The target is the human E3 SUMO-protein ligase RanBP2.

Target sequence: GPGSHFEPVVQMPEKVELVTGEEDEKVLYSQRVKLFRFDAEVSQWKERGLGNLKILKNEVNGKLRMLMRREQVLKVCANHWITTTMNLKPLSGSDRAWMWLASDFSDGDAKLEQLAAKFKTPELAEEFKQKFEECQRLLLD

Starting minibinder sequence: DDDDDDEFYNNIADQLANNFSKEEIIKALIEFIIELLEMIEEAGGDEELVAKKRKEIKKAIKLIKILLAKMAAEEQ

Modelled complex:
């Protein structure tokens, strides 16, 4: 059909030559989570995606970021730097979820967002918190 | 005298404070401003991008001022 000469760039997760901006980054953490974004207009957490939340270190400049793609369509649903002033807070009423504030780029422009990640178990949530704080210590060095 | 601007930003400040303290939001807004300034520094003469980010910085500063005023009123 129309567009048969157009090469897919982002549709095939296997064996696809995908230029994602991640090529110079080392994966320090990866865990499947359900991501939520707070919709302040209705005061509700809304599901943003399901997939692997990654912490990536840029090997060239040493910067650390969180990146998440929705696993079925690979659309970015979280993309923001990790800073030393960020704080993970427990999401009220959950023993396996964290919430935080971030300048998120997942929609193409920087926006201040309230994000939350729900892990399958409390142990997985704690593992994330420990890795996140380890990453913050790396930024101080 | 644009009352909509002030009421609009007060509503945004209140909505942001649902899950986080005003102090936490101010810290996040400061980090957001720093990020925008870095984007301006890296803009390479893209005047449209620079103007857009400056407008966002002005909005973030207005939110910080409103949050600070709300905190001062709470301490009376």
């Amino acid at each position: 059909g129309p567009g048969s000469h157009f090469e897919p760039v982002v549709q095939m997760p296997e064996k696809v030559e995908l230029v994602t901006g991640e090529e110079d980054e080392k994966v320090l953490y990866s865990q499947r989570v359900k991501l939520f974004r707070f919709d302040a207009e209705v005061s509700q957490w809304k599901e943003r995606g399901l997939g692997n939340l990654k912490i990536l270190k840029n090997e060239v400049n040493g910067k650390l970021r969180m990146l998440m793609r929705r696993e079925q369509v690979l659309k970015v649903c979280a993309n923001h730097w990790i800073t030393t002033t960020m704080n993970l807070k427990p999401l009220s009423g959950s023993d396996r979820a964290w919430m935080w504030l971030a300048s998120d780029f997942s929609d193409g422009d920087a926006k201040l967002e309230q994000l939350a990640a729900k892990f399958k178990t409390p142990e997985l949530a704690e593992e994330f918190k420990q890795k996140f704080e380890e990453c913050q210590r790396l930024l101080l060095d | 005298d644009d009352d909509d601007d002030d009421e609009f930003y007060n509503n945004i400040a209140d909505q942001l404070a649902n899950n986080f303290s005003k102090e936490e939001i101010i810290k996040a807004l400061i980090e957001f401003i720093i990020e925008l300034l870095e984007m301006i520094e890296e803009a390479g003469g893209d005047e449209e991008l620079v103007a857009k980010k400056r407008k966002e910085i002005k909005k973030a500063i207005k939110l910080i001022k409103i949050l600070l005023a709300k905190m001062a009123a709470e301490e009376q």

All structures and changes in binding described here came from computation, and none was measured.

The first step, Lys53Arg+Glu56Asp in the binder's third helix, was predicted to impair binding. Lys53 had formed a salt bridge with the target's Asp109, whereas arginine only grazed the loop from Gly108 to Ala110. Shortening Glu56 ended its close approach to the like charge of Asp109, and the binder's Phe32 gained contact with the target's Ser103. The lost salt bridge may have outweighed these gains, although neither mutation was tested alone. The starting design remained the parent sequence.

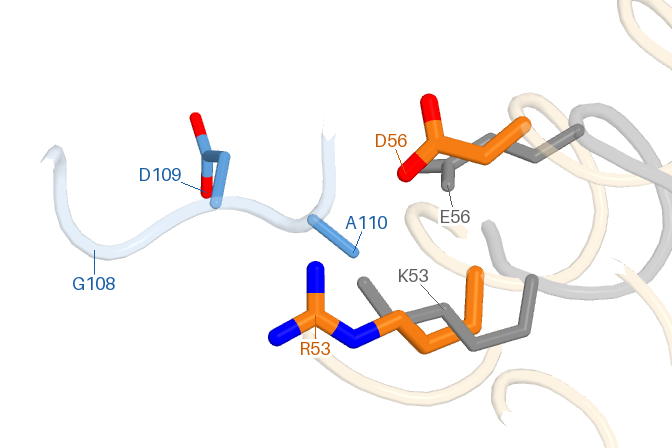
Lys53Arg+Glu56Asp beside the target's Gly108, Asp109 and Ala110, with old side chains in gray, new ones in orange and target residues in blue. Each close-up shows one of several predicted models, with close polar atoms joined by dashes; the description keeps to bonds found in a majority of the models.

Phe20Tyr, in the loop between the binder's first two helices, left predicted binding about the same. Phenylalanine had nestled among the target's Lys89, Met99, Trp100, Leu101 and Gln114. Tyrosine kept most of this packing, lost Met99 and added a hydrogen bond to the Trp100 backbone. Nearby, the binder's Gln15 and Leu16 gained contacts while Asn19 and Ala28 lost some. The site appeared to accept either aromatic ring, and phenylalanine was kept.

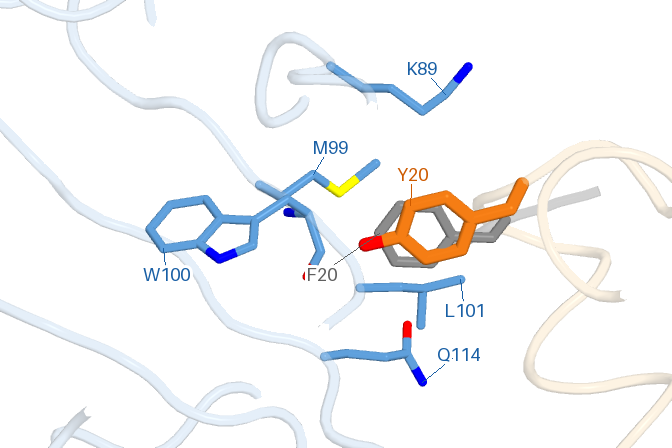
Phe20Tyr among the target's Lys89, Met99, Trp100, Leu101 and Gln114.

With Glu31Gln+Glu35Asp in the second helix, predicted binding was stronger. Glu31 had lain against the target's Thr85 and hydrogen-bonded to it, while glutamine rested on Thr83. The shorter acid at position 35 switched its hydrogen bond from the target's Trp81 to Ser103 and stayed against Phe105.

The binder's Leu16, Glu24 and Lys27 also gained contacts, with the target's Gln114, Asn87 and Thr85 respectively, while Asn19 and Ala28 lost some packing. The helix may have settled more comfortably on the target, but the credit could not be divided between the mutations. Both entered the parent sequence.

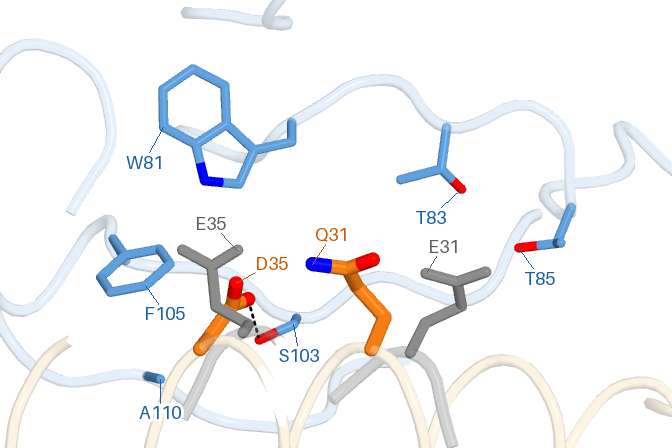
Glu31Gln+Glu35Asp with the target's Trp81, Thr83, Thr85, Ser103, Phe105 and Ala110.

The next step, Leu36His in the second helix, had no clear predicted effect. Leucine had only brushed the target's Ala110, and histidine sat more firmly against it. Elsewhere, the binder's Phe32 lost contact with the target's Ser103, and its Glu56 no longer lay close to the target's Asp109. These small changes may have offset one another, and Leu36 stayed.

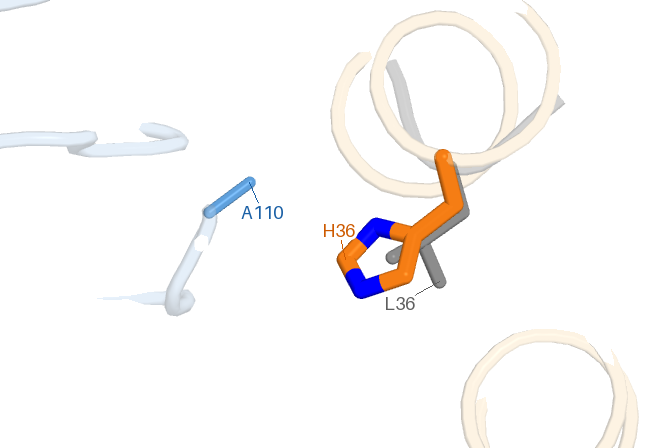
Leu36His next to the target's Ala110.

Gln15Phe, in the first helix, ranked level with the parent sequence. Glutamine had made only glancing contact with the target's Ala40. The new ring lay against both Ala40 and Phe38, but the binder's neighboring Leu16 lost its contact with the target's Gln114. Covering more nonpolar surface here brought no net advantage, and the mutation was dropped.

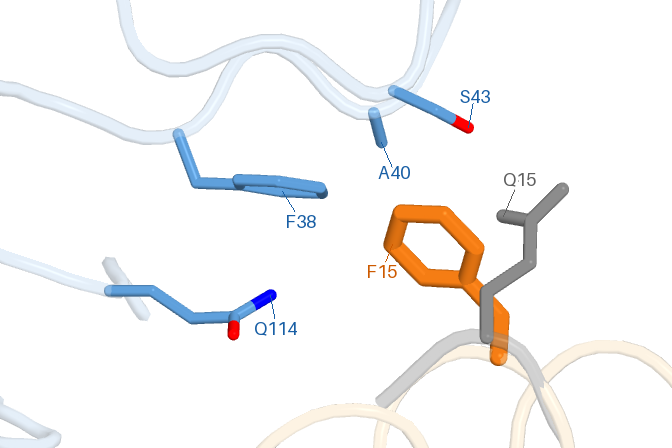
Gln15Phe near the target's Phe38, Ala40, Ser43 and Gln114.

At the same position, Gln15Arg was expected neither to help nor to hurt. Arginine skimmed the target's Ala40, as glutamine had, and also came near Glu41. Although the charges were complementary, no salt bridge formed, which may be why the positive charge added nothing. The parent sequence was unchanged.

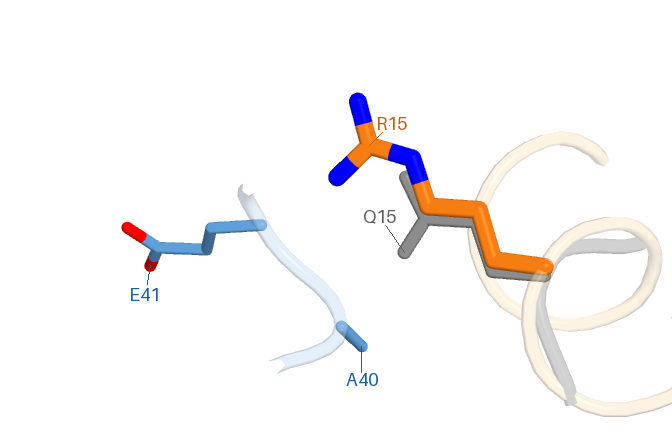
Gln15Arg beside the target's Ala40 and Glu41.

Predicted binding also held steady with Glu24Tyr+Leu36Met, both in the second helix. Glu24 had made a salt bridge with the target's Lys89 and a hydrogen bond with Asn87. Tyrosine instead lay against Met86, Asn87 and Leu101, and hydrogen-bonded to the backbone of Asn87 and Leu101. Methionine at position 36 made fuller contact with the target's Ala110 than leucine had.

Among other changes, the binder's Asn19 lost a backbone hydrogen bond with the target's Lys89, and its Asp35 left Phe105. This looked like an exchange of one set of interactions for another of similar value, and neither mutation was kept.

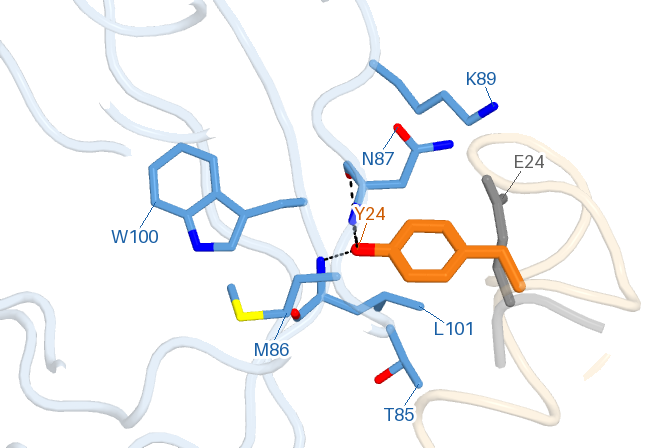
Glu24Tyr with the target's Thr85, Met86, Asn87, Lys89, Trp100 and Leu101.

For Gln15His, in the first helix, the predicted effect was negative. Histidine made closer contact with the target's Ala40 than glutamine had, and no contact was lost elsewhere. Since both phenylalanine and arginine had been tolerated here, neither size nor the presence of a ring accounted for the result, and the contacts left it unexplained. Gln15 was retained.

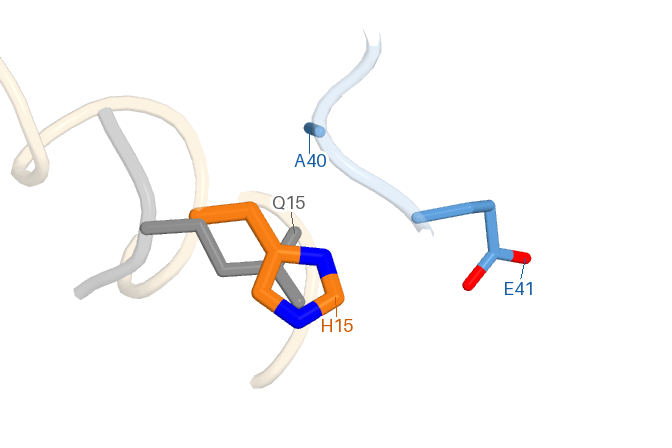
Gln15His near the target's Ala40 and Glu41.

Asn11Arg, earlier in the first helix, ranked higher than the parent sequence. Neither side chain made lasting contact with the target, so the interface offered no explanation. Arginine generally favors a helix more than asparagine does, and it added positive charge near the binder's very acidic N-terminus, so an indirect benefit was plausible. The mutation was carried forward.

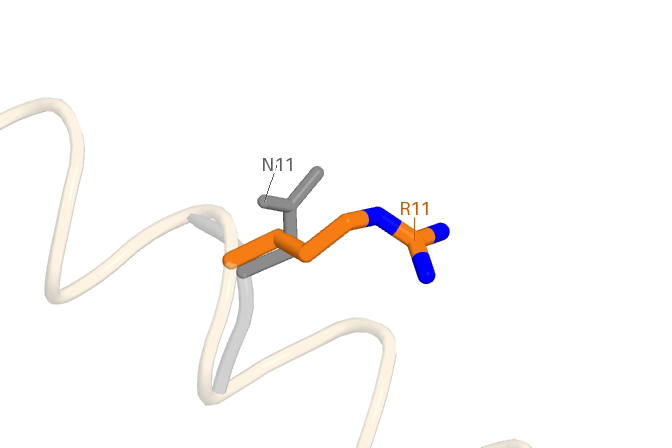
Asn11Arg, with no target residue close enough to be drawn.

Phe32Leu, in the second helix, was predicted to improve binding. Leucine touched the same target residues as phenylalanine had: Ser103, Ala110 and Lys111. The differences lay around it. The binder's Leu16 reached the target's Leu112, and its Met39 moved from Phe105 to Asp109 and Ala110. Meanwhile, the binder's Asp35 lost contact with Phe105, and its Asn19 lost the backbone hydrogen bond with Lys89.

A smaller hydrophobic side chain may have filled this site while letting the neighboring residues seat better. Leu32 became part of the parent sequence.

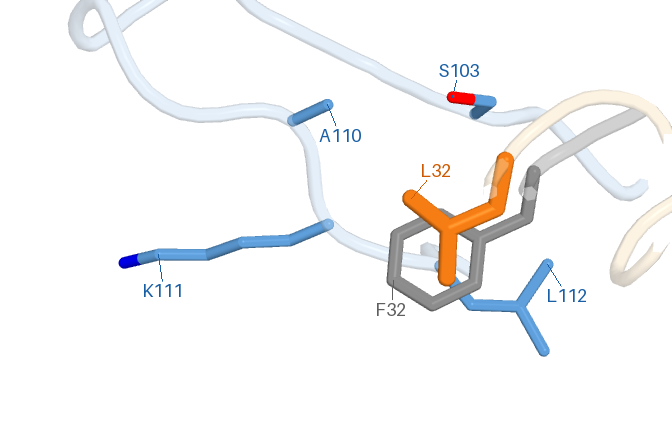
Phe32Leu against the target's Ser103, Ala110, Lys111 and Leu112.

The same substitution in the binder's loop, Phe20Leu, made predicted binding much weaker. Leucine still reached the target's Lys89 and Leu101, but lost the ring's contacts with Met99, Trp100 and Gln114. The damage extended into the first helix, where Leu16 lost the target's Leu112 and Gln114, and Asn19 lost its hydrogen bond to Gln114. Renewed contact of the binder's Asp35 and Met39 with the target's Phe105 did not compensate.

Given that tyrosine had been tolerated, the site seemed to need a broad aromatic ring, which perhaps also held the adjoining helix in place. Phe20 stayed.

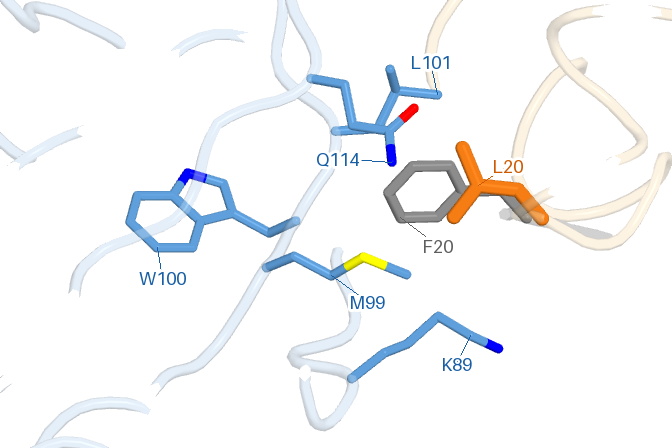
Phe20Leu among the target's Lys89, Met99, Trp100, Leu101 and Gln114.

Asn19Phe+Leu49Ile, in the first and third helices, produced no clear change in predicted binding. Asn19 had rested on the target's Met99 and hydrogen-bonded to Gln114. Phenylalanine gave up that bond, kept Met99 and added Phe38. Position 49 had no persistent target contact with either side chain. The binder's Leu16 lost the target's Leu112 and its Phe20 lost Met99, while its Met39 regained Phe105. Gains and losses apparently balanced, and the pair was set aside.

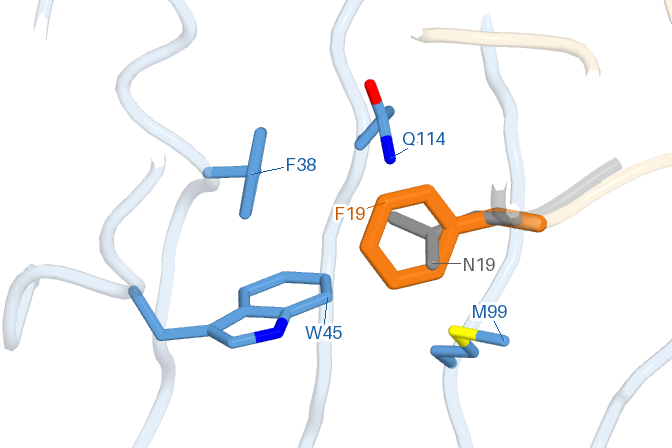
Asn19Phe near the target's Phe38, Trp45, Met99 and Gln114.

On its own, Asn19Phe again ranked alongside the parent sequence. This time the ring lay only against the target's Met99, the hydrogen bond to Gln114 was again absent, and the binder's Leu16, Phe20 and Met39 changed contacts as before. This suggested that Leu49Ile had mattered little and that the hydrogen bond from Asn19 was replaceable. Asparagine was kept.

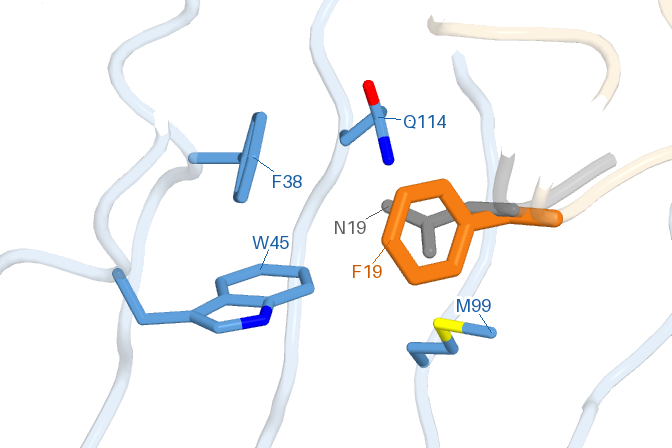
Asn19Phe as a single mutation, with the target's Phe38, Trp45, Met99 and Gln114.

Leu16Ile+Leu32Ala, in the first and second helices, was expected to hurt binding. Isoleucine kept Leu16's contact with the target's Gln114 but missed Leu112. Alanine barely reached Ser103 and Ala110, and lost Lys111 altogether. Other contacts shifted, including a new hydrogen bond from the binder's Gln15 to the target's Ser43. Both mutations removed packing along the same stretch of the target, a likely cause of the decline, though their shares could not be separated. Both leucines remained.

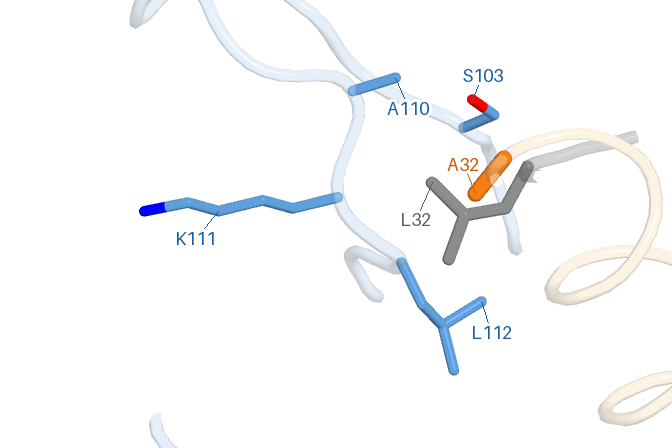
Leu32Ala beside the target's Ser103, Ala110, Lys111 and Leu112.

The predicted effect of Gln31Ser, in the second helix, was neutral. Glutamine had rested on the target's Thr83, whereas serine made only light contact with Thr83, Thr85 and Ser103. The binder's Asp35 and Met39 returned to the target's Phe105, with Met39 leaving Asp109 and Ala110, and its Asn19 recovered the backbone hydrogen bond with Lys89. Glutamine's own packing therefore seemed dispensable, but the parent sequence stayed as it was.

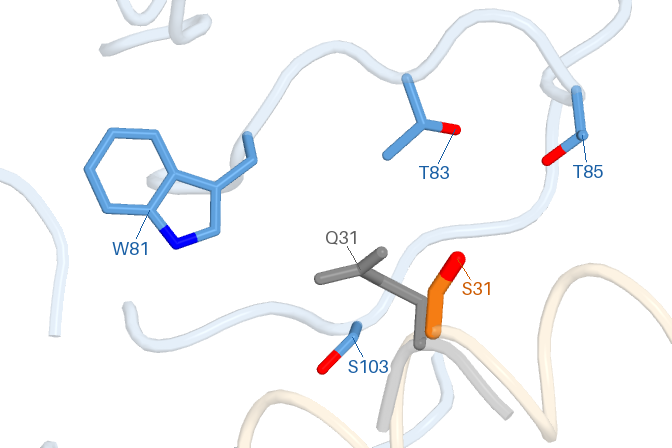
Gln31Ser with the target's Trp81, Thr83, Thr85 and Ser103.

Leu32Met, in the same helix, ranked lower. Methionine preserved leucine's contacts with the target's Ser103, Ala110 and Lys111, and even extended to Leu112. The binder's Met39 traded the target's Asp109 for Phe105, and the backbone hydrogen bond between the binder's Asn19 and the target's Lys89 reappeared. These contacts did not explain the decline. Possibly a long, flexible side chain fitted less snugly or cost more to immobilize than compact, branched leucine, which was retained.

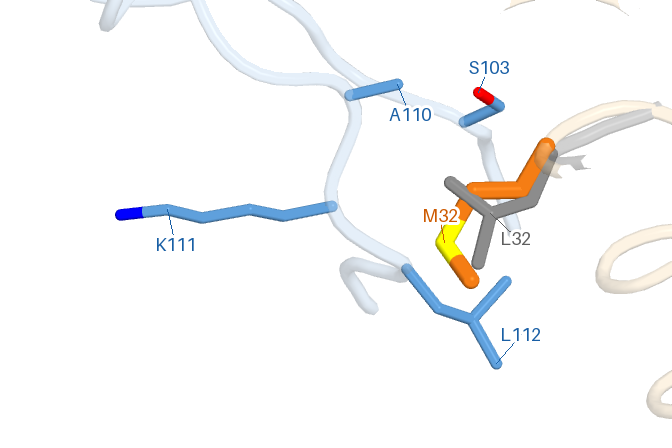
Leu32Met against the target's Ser103, Ala110, Lys111 and Leu112.

Glu38Gln, farther along the second helix, made little difference to predicted binding. Glutamate had formed a salt bridge with the target's Lys63, and neutral glutamine found no stable partner. The binder's Asn19 again recovered its backbone hydrogen bond with the target's Lys89. Surface salt bridges compete with water and often contribute little, which may have been the case here. Glu38 was left in place.

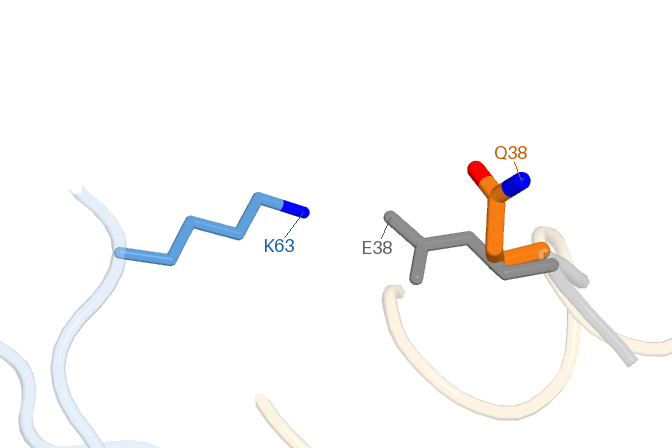
Glu38Gln near the target's Lys63.

With Leu32Lys, again in the second helix, predicted binding was weaker. Lysine kept contact with the target's Ala110 but lost Ser103 and Lys111, and the binder's Leu16 came away from the target's Gln114. Gains elsewhere, including a hydrogen bond from the binder's Asp35 to the target's Trp81, did not make up the difference. A flexible, charged side chain was probably a poor match for a site that had favored leucine, and the mutation was discarded.

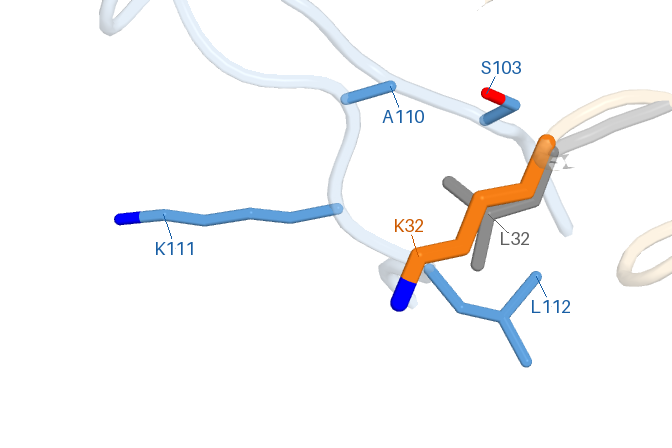
Leu32Lys beside the target's Ser103, Ala110, Lys111 and Leu112.

The best design overall was thus the starting sequence with Asn11Arg+Glu31Gln+Phe32Leu+Glu35Asp. It ranked far higher than the start, and its interface was predicted with confidence.

Final sequence: DDDDDDEFYNRIADQLANNFSKEEIIKALIQLIIDLLEMIEEAGGDEELVAKKRKEIKKAIKLIKILLAKMAAEEQ

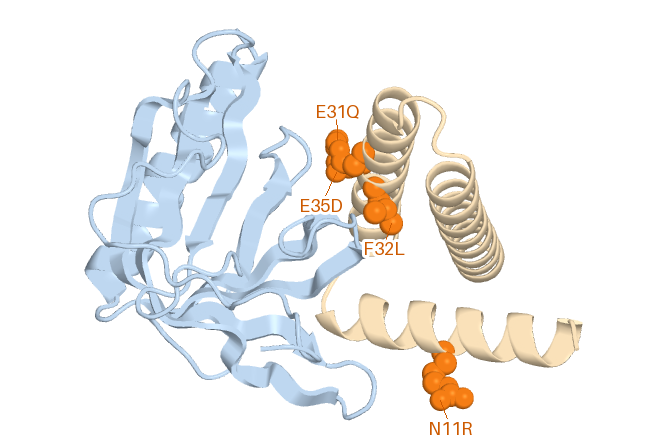
The whole final complex, with the target in pale blue, the binder in pale orange and the side chains that differ from the start as orange spheres.

Against this target, the predictions favored two different kinds of hydrophobic anchor. Binder position 20 called for an aromatic ring, phenylalanine or tyrosine, in the site formed by the target's Lys89, Met99, Trp100, Leu101 and Gln114. Binder position 32 did best with leucine against the target's Ser103, Ala110 and Lys111. The binder's Leu16, Ile25, Ala28 and Leu29 covered the target's Leu101 and Leu112 between these sites, although none of them was varied alone.

Around this core, the predictions favored Gln31 together with Asp35, which hydrogen-bonded to the target's Ser103, and serine served equally well at position 31. They also favored Arg11, away from the interface, and keeping Lys53, the partner of the target's Asp109, together with Glu56. Extra contacts at binder positions 15, 19, 24 and 36 brought no predicted gain, and the charge at position 38 appeared optional.

The change most to be avoided, by these predictions, was replacing the ring at position 20 with leucine. They also disfavored methionine or lysine at position 32, a return to phenylalanine there, histidine at position 15, and the pairs Leu16Ile+Leu32Ala and Lys53Arg+Glu56Asp.